# Mutations in a nanobody directed at a bacterial tartrate dehydratase beta subunit

The target was a bacterial protein annotated as tartrate dehydratase beta subunit/fumarate hydratase class I.

Target sequence: MTEQRRLSLPLNRDELKTLAMGDACLLTGTMYMLRDAGHIRLLAELHEQGSLPYGLDGQAIFYAGPTPPSAGRPFGAVGPTTASRMDFAAPELYHAGIAATLGKGVRSDEVRQACIDTGSVYFVTTGGAAALLAKCVTSGEVVAYDDLGTEALRRIEVVDFPAFVGIDTAGACIYD

Starting nanobody, numbered sequentially rather than by an antibody scheme: EVQLVESGGGLVQAGGSLRLSCVASGIDIEDDAMAWYRQPPGNERDWVATIIEDITVYADSVKGRFTVSRDNAKNTLYLQMNSLEPEDTATYYCWDYDHRIWGQGTLVTVSS

Computed backbone of the complex, before any changes:
């Protein structure tokens, strides 16, 4: 099979097991955006209540946030950030039920092991984020941490969002 | 207006080398994920290689023999094909994942 693989969000764990490192995917459905400060908040809530809040169980987190609004627009460009910045949080979030994370760059061994342990994946996103998001993201809303501005937790709707399997559920990694 | 144009195909003897080019116009491919595909005569189009930023991933059948690269100054994607075999005979296409466009293809024929 040489074509891009179409996946519906939220992701099905049985479907994730069929993905291999390097597979090109098109994601359609609901996922969440969260960055650095938002992860600190999310971990604190996870520790306090023992489960993922805001309906995040089984969901995907895109390591991104909009740039500050420009004149006449409520929402700036959105692009992926370096995923390793979230490695302090990701293993715990995977074990708590996050099915996938999306970003760019290499991940720690702890993240790779979490993908194996939980049957989860890490997707690499393209570097042309502003143009990509103008075409693929159809809506978005802040669902938590509004005081964090661009680092707030956002739920977004995407259509045919391109992503590549960076770490598969067997732990095979595109960066090796 | 927007297009990918492959070139560099031709007839080559087994064991030989070719370098394919894919020149983009009307778009900038610098930050795009790009791929090479090939279609052998009478068969389906097969994935060959992908480049995402500086990461390259290859189909098992070409690993160690083919190298994908890009030259941002020339807005061009390359495929260096070494140690060619008759089974590498195909029309080779470039694909831009971000802009979702195909090139027109360039034919490679490897004779024994």
């Amino acid at each position: 099979m040489t074509e891009q693989r179409r996946l519906s969000l939220p992701l099905n764990r049985d479907e994730l097991k069929t993905l291999a490192m390097g597979d090109a995917c098109l994601l359609t459905g609901t996922m969440y955006m969260l960055r650095d400060a938002g992860h600190i908040r999310l971990l604190a809530e996870l520790h306090e209540q023992g489960s993922l809040p805001y309906g995040l169980d089984g969901q995907a987190i895109f390591y991104a946030g909009p740039t500050p609004p420009s004149a006449g627009r409520p929402f700036g460009a959105v692009g992926p950030t370096t995923a390793s910045r979230m490695d302090f949080a990701a293993p715990e979030l995977y074990h708590a039920g996050i099915a996938a994370t999306l970003g760019k760059g290499v991940r720690s061994d702890e993240v790779r092991q979490a993908c194996i342990d939980t049957g989860s994946v890490y997707f690499v996103t393209t570097g042309g984020a502003a143009a990509l998001l103008a075409k693929c993201v159809t809506s978005g809303e802040v669902v938590a941490y509004d005081d964090l501005g661009t680092e707030a937790l956002r739920r977004i709707e995407v259509v045919d969002f391109p992503a590549f399997v960076g770490i598969d559920t067997a732990g095979a990694c595109i960066y090796d | 207006e927007v297009q990918l144009v492959e070139s560099g195909g031709g007839l080559v003897q087994a064991g030989g080398s070719l370098r394919l080019s894919c020149v983009a116009s009307g778009i900038d491919i610098e930050d795009d994920a790009m791929a090479w595909y090939r279609q052998p005569p009478g068969n389906e189009r097969d994935w060959v290689a992908t480049i995402i930023e500086d990461i390259t991933v290859y189909a098992d059948s070409v690993k160690g023999r083919f190298t994908v690269s890009r030259d941002n100054a020339k807005n061009t994607l390359y495929l260096q094909m070494n140690s060619l075999e008759p089974e590498d005979t195909a029309t080779y296409y470039c694909w831009d994942y971000d802009h979702r466009i195909w090139g027109q293809g360039t034919l490679v024929t490897v004779s024994s």

No experimental measurements underlie these structures or binding outcomes; all are predictions.

(1) The R100A mutant was predicted to be a far worse binder than the starting nanobody, which served as the first template. In the binder's CDR3, Arg100 had rested against Asp160 in a target loop and formed a hydrogen bond to its backbone. Alanine has neither the reach nor a side-chain donor for that interaction, which may explain why the mutant could not be placed reliably on the target. Arg100 was retained.

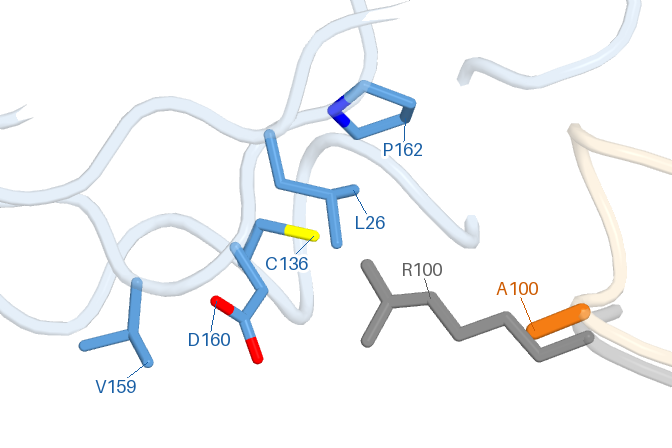
R100A, with the old side chain in gray, the new one in orange and target residues, including Leu26, Asp160 and Pro162, in blue. Throughout, dashed lines are the polar contacts of just the one model drawn; the discussion ignores those that don't recur across predictions.

(2) The I52R mutation was judged detrimental to predicted binding. Ile52 of the binder's CDR2 had lain against Phe164, an aromatic residue on a target strand, whereas the mutant had no well-defined binding mode. Arginine probably suited the site poorly because it brought a longer, charged side chain into a compact nonpolar contact. The template was unchanged.

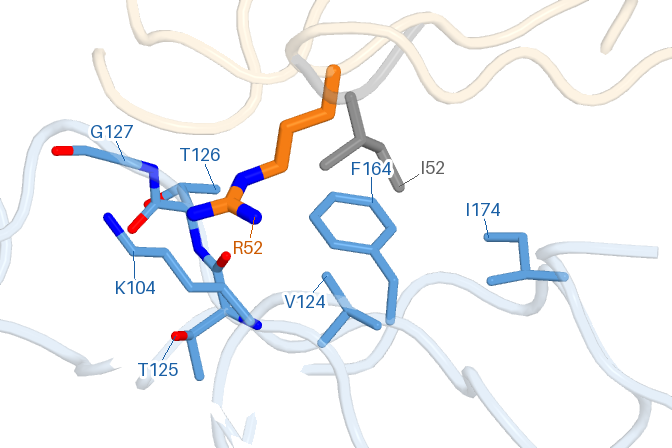
I52R superimposed on the template's pose, near target Val124, Thr126, Phe164 and Ile174.

(3) For T50K, predicted affinity was higher than that of the template. Thr50 in CDR2 had only grazed target Phe164, but the longer lysine donated a hydrogen bond to the backbone of target Gly22. The whole nanobody also shifted: its Tyr37 and Trp95 came against target Glu3, its Glu53 gained a hydrogen bond to the backbone of target Gly127, and its Arg100 lost the one to the backbone of target Asp160. The benefit may have come from the lysine's own bond, from the new seating, or from both. This mutant became the template.

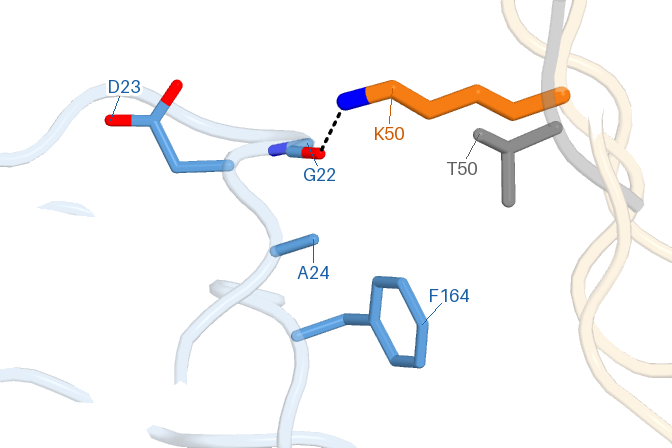
T50K beside target Gly22, Asp23, Ala24 and Phe164.

(4) When D98K was introduced, computed binding fell sharply. In the template, Asp98 of CDR3 had formed a hydrogen bond with target Thr126 and touched Ala129 in a target helix. Lysine reversed the charge and lengthened the side chain, and no dependable complex emerged. The site may favor a short polar group, although the effects of size and charge could not be separated. The mutation was discarded.

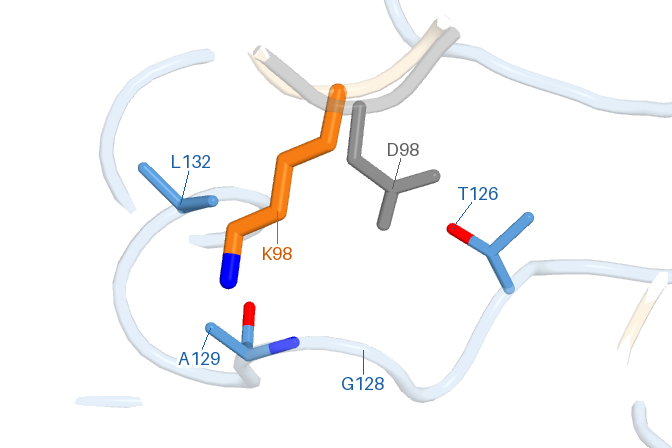
D98K superimposed on the template's pose, with target Thr126, Gly128, Ala129 and Leu132.

(5) The I52V/Y97N/R100K mutant was modelled as a much poorer binder than the template. Binder Ile52 and Tyr97 had both contacted target Phe164, with the tyrosine also covering target Gln4 and Ala24. Binder Arg100 had formed a salt bridge with target Asp160, despite lying near the positive charge of target Arg6. All three replacements were smaller, so lost contact surface was a plausible cause, but the mutant's position was uncertain and no single mutation could be blamed. None was kept.

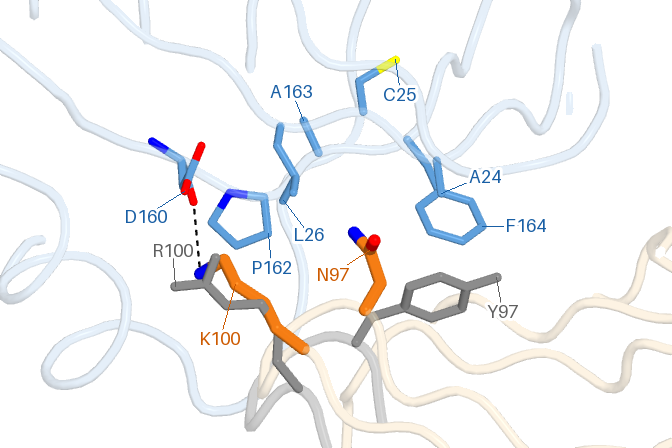
The Y97N/R100K mutations, with target Ala24, Leu26, Asp160, Pro162 and Phe164.

(6) The prediction for I55L was strongly unfavorable. Ile55 in CDR2 had nestled against Ile174 and Tyr175, in a loop near the target's C terminus, while the leucine mutant found no convincing orientation. Leucine matches isoleucine in size and is similarly hydrophobic, but branches one carbon farther from the backbone. A need for a particular shape was therefore possible, though the contacts alone did not explain so large a loss. Ile55 stayed.

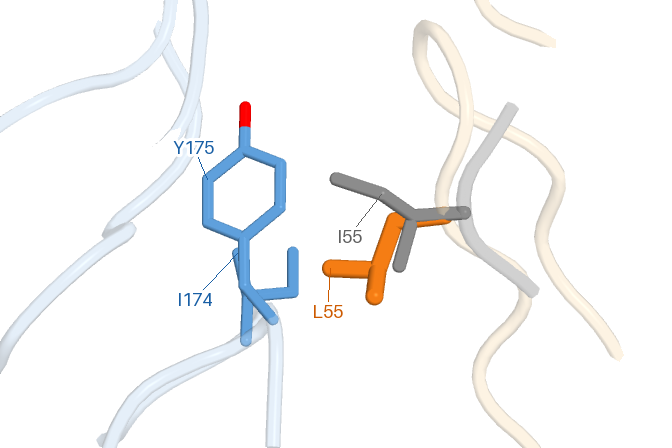
I55L superimposed on the template's pose, beside target Ile174 and Tyr175.

(7) With Y97S, expected affinity was far lower than the template's. The ring of Tyr97 in CDR3 had spanned target Gln4, Ala24 and Phe164, and without it the complex could not be modelled with confidence. Serine offers a hydroxyl but little surface, which suggested that the broad aromatic side chain was an important support for the interface. The template remained the T50K mutant.

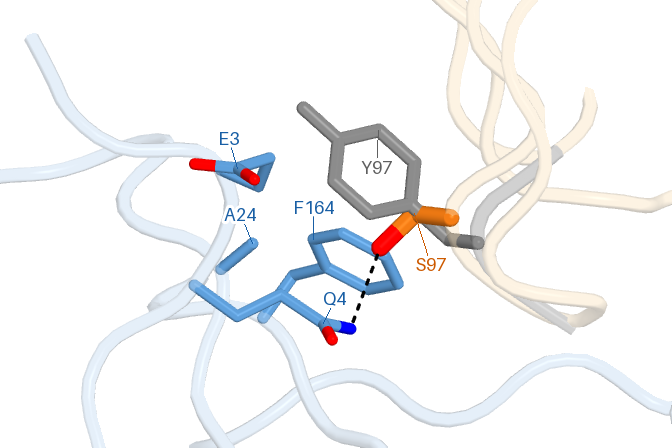
Y97S among target Glu3, Gln4, Ala24 and Phe164.

(8) On making I52L/Y97P/D98P, predicted binding dropped steeply. The mutations altered both Ile52 and Tyr97, which had leaned on target Phe164, and removed the carboxylate of Asp98, which had been hydrogen-bonded to target Thr126. No trustworthy arrangement replaced these contacts. Consecutive prolines restrict the backbone and may also have distorted CDR3, but the share of each mutation was unknown. All three were dropped.

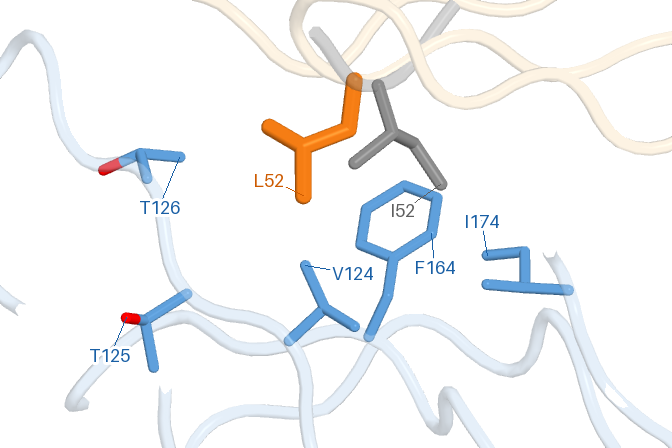
The I52L mutation, with target Val124, Thr126, Phe164 and Ile174.

(9) The I55W mutant was predicted to bind far less well than the template. The contact of binder Ile55 with target Ile174 and Tyr175 gave way to an ill-defined complex. The bulky indole may not have fitted, yet bulk could not account for the similar result with leucine. Together, the two mutants suggested that this patch preferred the β-branched shape of isoleucine, which was retained.

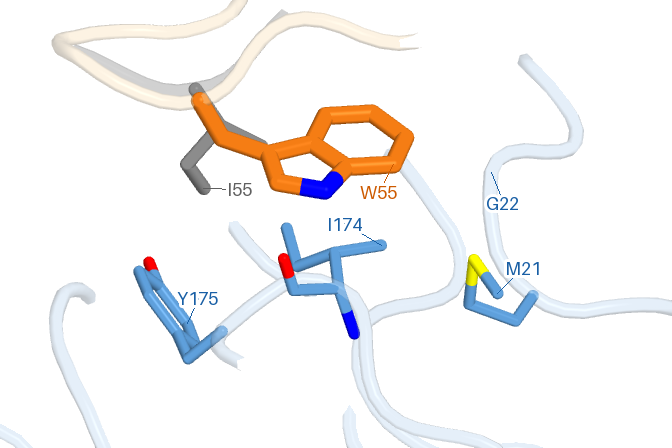
I55W near target Met21, Gly22, Ile174 and Tyr175.

(10) I52R, now tested in the template carrying Lys50, was computed to be highly detrimental. Binder Ile52 had kept its contact with target Phe164 through the earlier shift, and arginine again left the nanobody without a credible placement. The cost of stripping water from a guanidinium group beside a nonpolar surface remained a likely explanation. The mutation was not adopted.

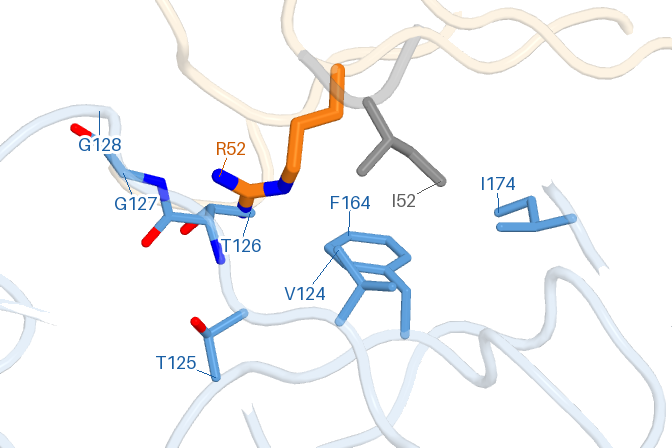
I52R superimposed on the pose of the Lys50 template, with target Val124, Thr126, Phe164 and Ile174.

(11) For A33L, modelled affinity was much lower than that of the template. Ala33 in CDR1 had touched target Phe164 despite having only a methyl side chain, implying that the binder's backbone ran close to that residue. Leucine probably crowded the contact, although the mutant's structure was too uncertain to establish a clash. Ala33 was kept.

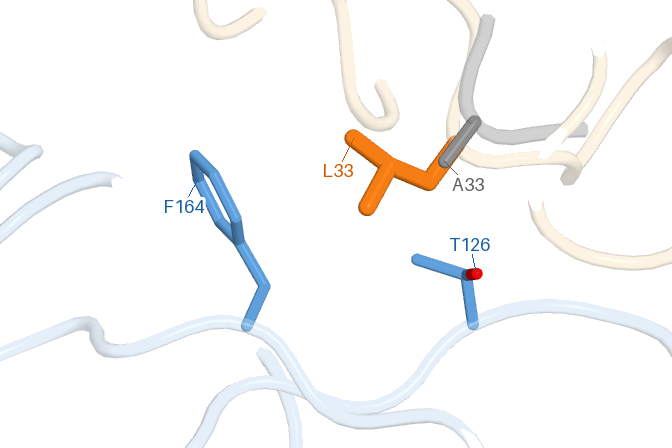
A33L beside target Thr126 and Phe164.

(12) When D32T/E53D/W95Y was introduced, predicted binding rose. In CDR3, Tyr95 preserved the tryptophan's contact with target Glu3 and added a hydrogen bond to target Gln4, whose amide is a suitable partner for a phenolic hydroxyl. In CDR2, the hydrogen bond from Glu53 to the backbone of target Gly127 gave way to contact between the shorter Asp53 and target Thr126. Binder residue 32 stayed peripheral, brushing target Thr126 instead of Gly128, and binder Trp102 lost a hydrogen bond to target Glu3. The gain could not be assigned to any one mutation, and all three joined Lys50 in the template.

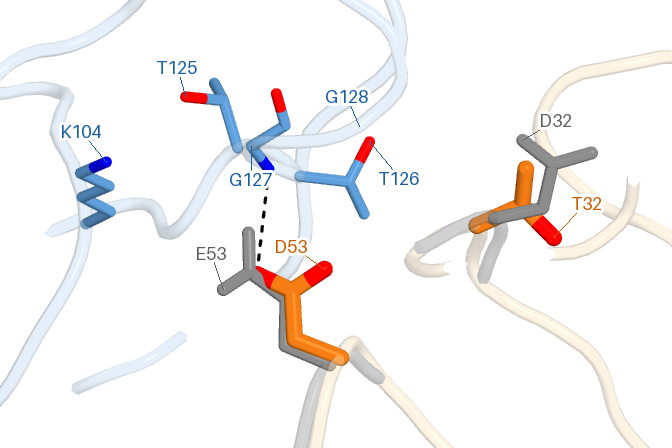
The D32T/E53D mutations, with target Lys104, Thr126, Gly127 and Gly128.

(13) The D98N mutant was predicted to be a far better binder than the template. Whereas binder Asp98 had bonded to target Thr126 and touched Ala129, Asn98 settled against Leu132 in a target helix. Binder Arg100 also gained close contact with target Asp160. Asparagine is about the size of aspartate but neutral, so it was probably less costly to shield from water beside a hydrophobic residue, even at the expense of a hydrogen bond. That reading also fitted the poor result with the long, charged lysine. Asn98 was carried forward.

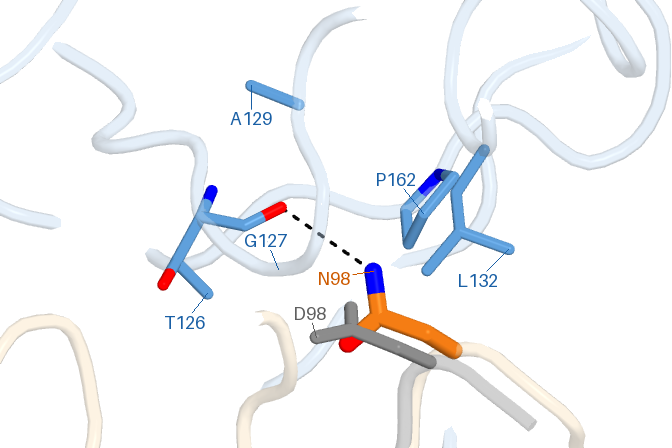
D98N among target Thr126, Ala129, Leu132 and Pro162.

(14) I52R was assessed in the template carrying Asn98, and the predicted effect was severely detrimental. Binder Ile52 had still been in contact with target Phe164, and its replacement once more yielded no reliable model of the complex. Improvements elsewhere had apparently not made this nonpolar site tolerant of a long, charged side chain. The template stood.

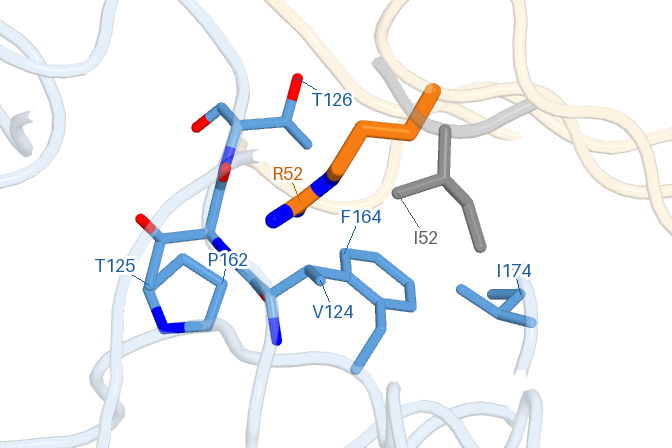
I52R superimposed on the pose of the Asn98 template, with target Val124, Pro162, Phe164 and Ile174.

(15) With Y97F, predicted affinity was lower than the template's. Binder Phe97 reproduced the tyrosine's contacts with target Gln4, Ala24 and Phe164, as well as its main-chain hydrogen bond to Gln4, so the contacts did not explain the decline. The loss was milder than that seen earlier with serine, suggesting that the ring supplied much of the interaction and that the hydroxyl helped in some subtler way. Tyr97 was retained.

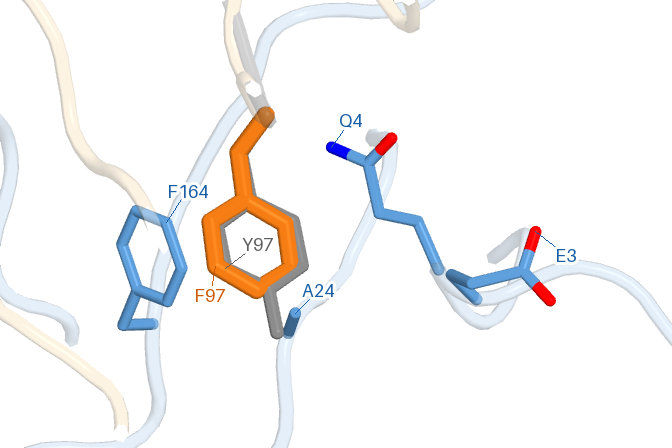
Y97F among target Glu3, Gln4, Ala24 and Phe164.

The best design overall was mutant 13, which carried D32T/T50K/E53D/W95Y/D98N. Its interface was modelled with confidence, and it was predicted to bind far better than the starting nanobody.

Final sequence: EVQLVESGGGLVQAGGSLRLSCVASGIDIEDTAMAWYRQPPGNERDWVAKIIDDITVYADSVKGRFTVSRDNAKNTLYLQMNSLEPEDTATYYCYDYNHRIWGQGTLVTVSS

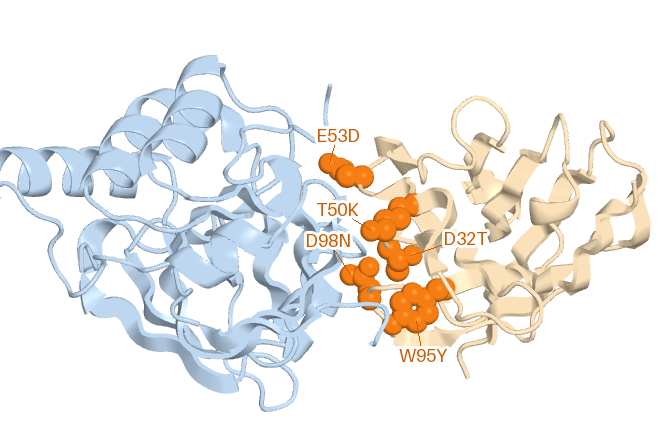
The final complex, with the target in pale blue, the binder in pale orange and the side chains that differ from the start as orange spheres.

The predictions favored a closely fitted nonpolar center. Target Phe164 was met by a small side chain at binder position 33, isoleucine at 52 and an aromatic ring at 97, with tyrosine preferred to phenylalanine. Alongside, binder Ile55 covered target Ile174 and Tyr175, and binder Val57, which was never varied, also touched Ile174.

Around that center, the predictions favored lysine at binder position 50 to reach the backbone of target Gly22, a short neutral amide at 98 beside target Leu132, and arginine at 100 to pair with target Asp160. Binder Thr32, Asp53 and Tyr95 were favored as a set, with the tyrosine engaging target Glu3 and Gln4. The changes to avoid, on the same computed evidence, were added bulk at 33, arginine at 52, leucine or tryptophan at 55, loss of the ring at 97, a charged side chain at 98 and truncation at 100.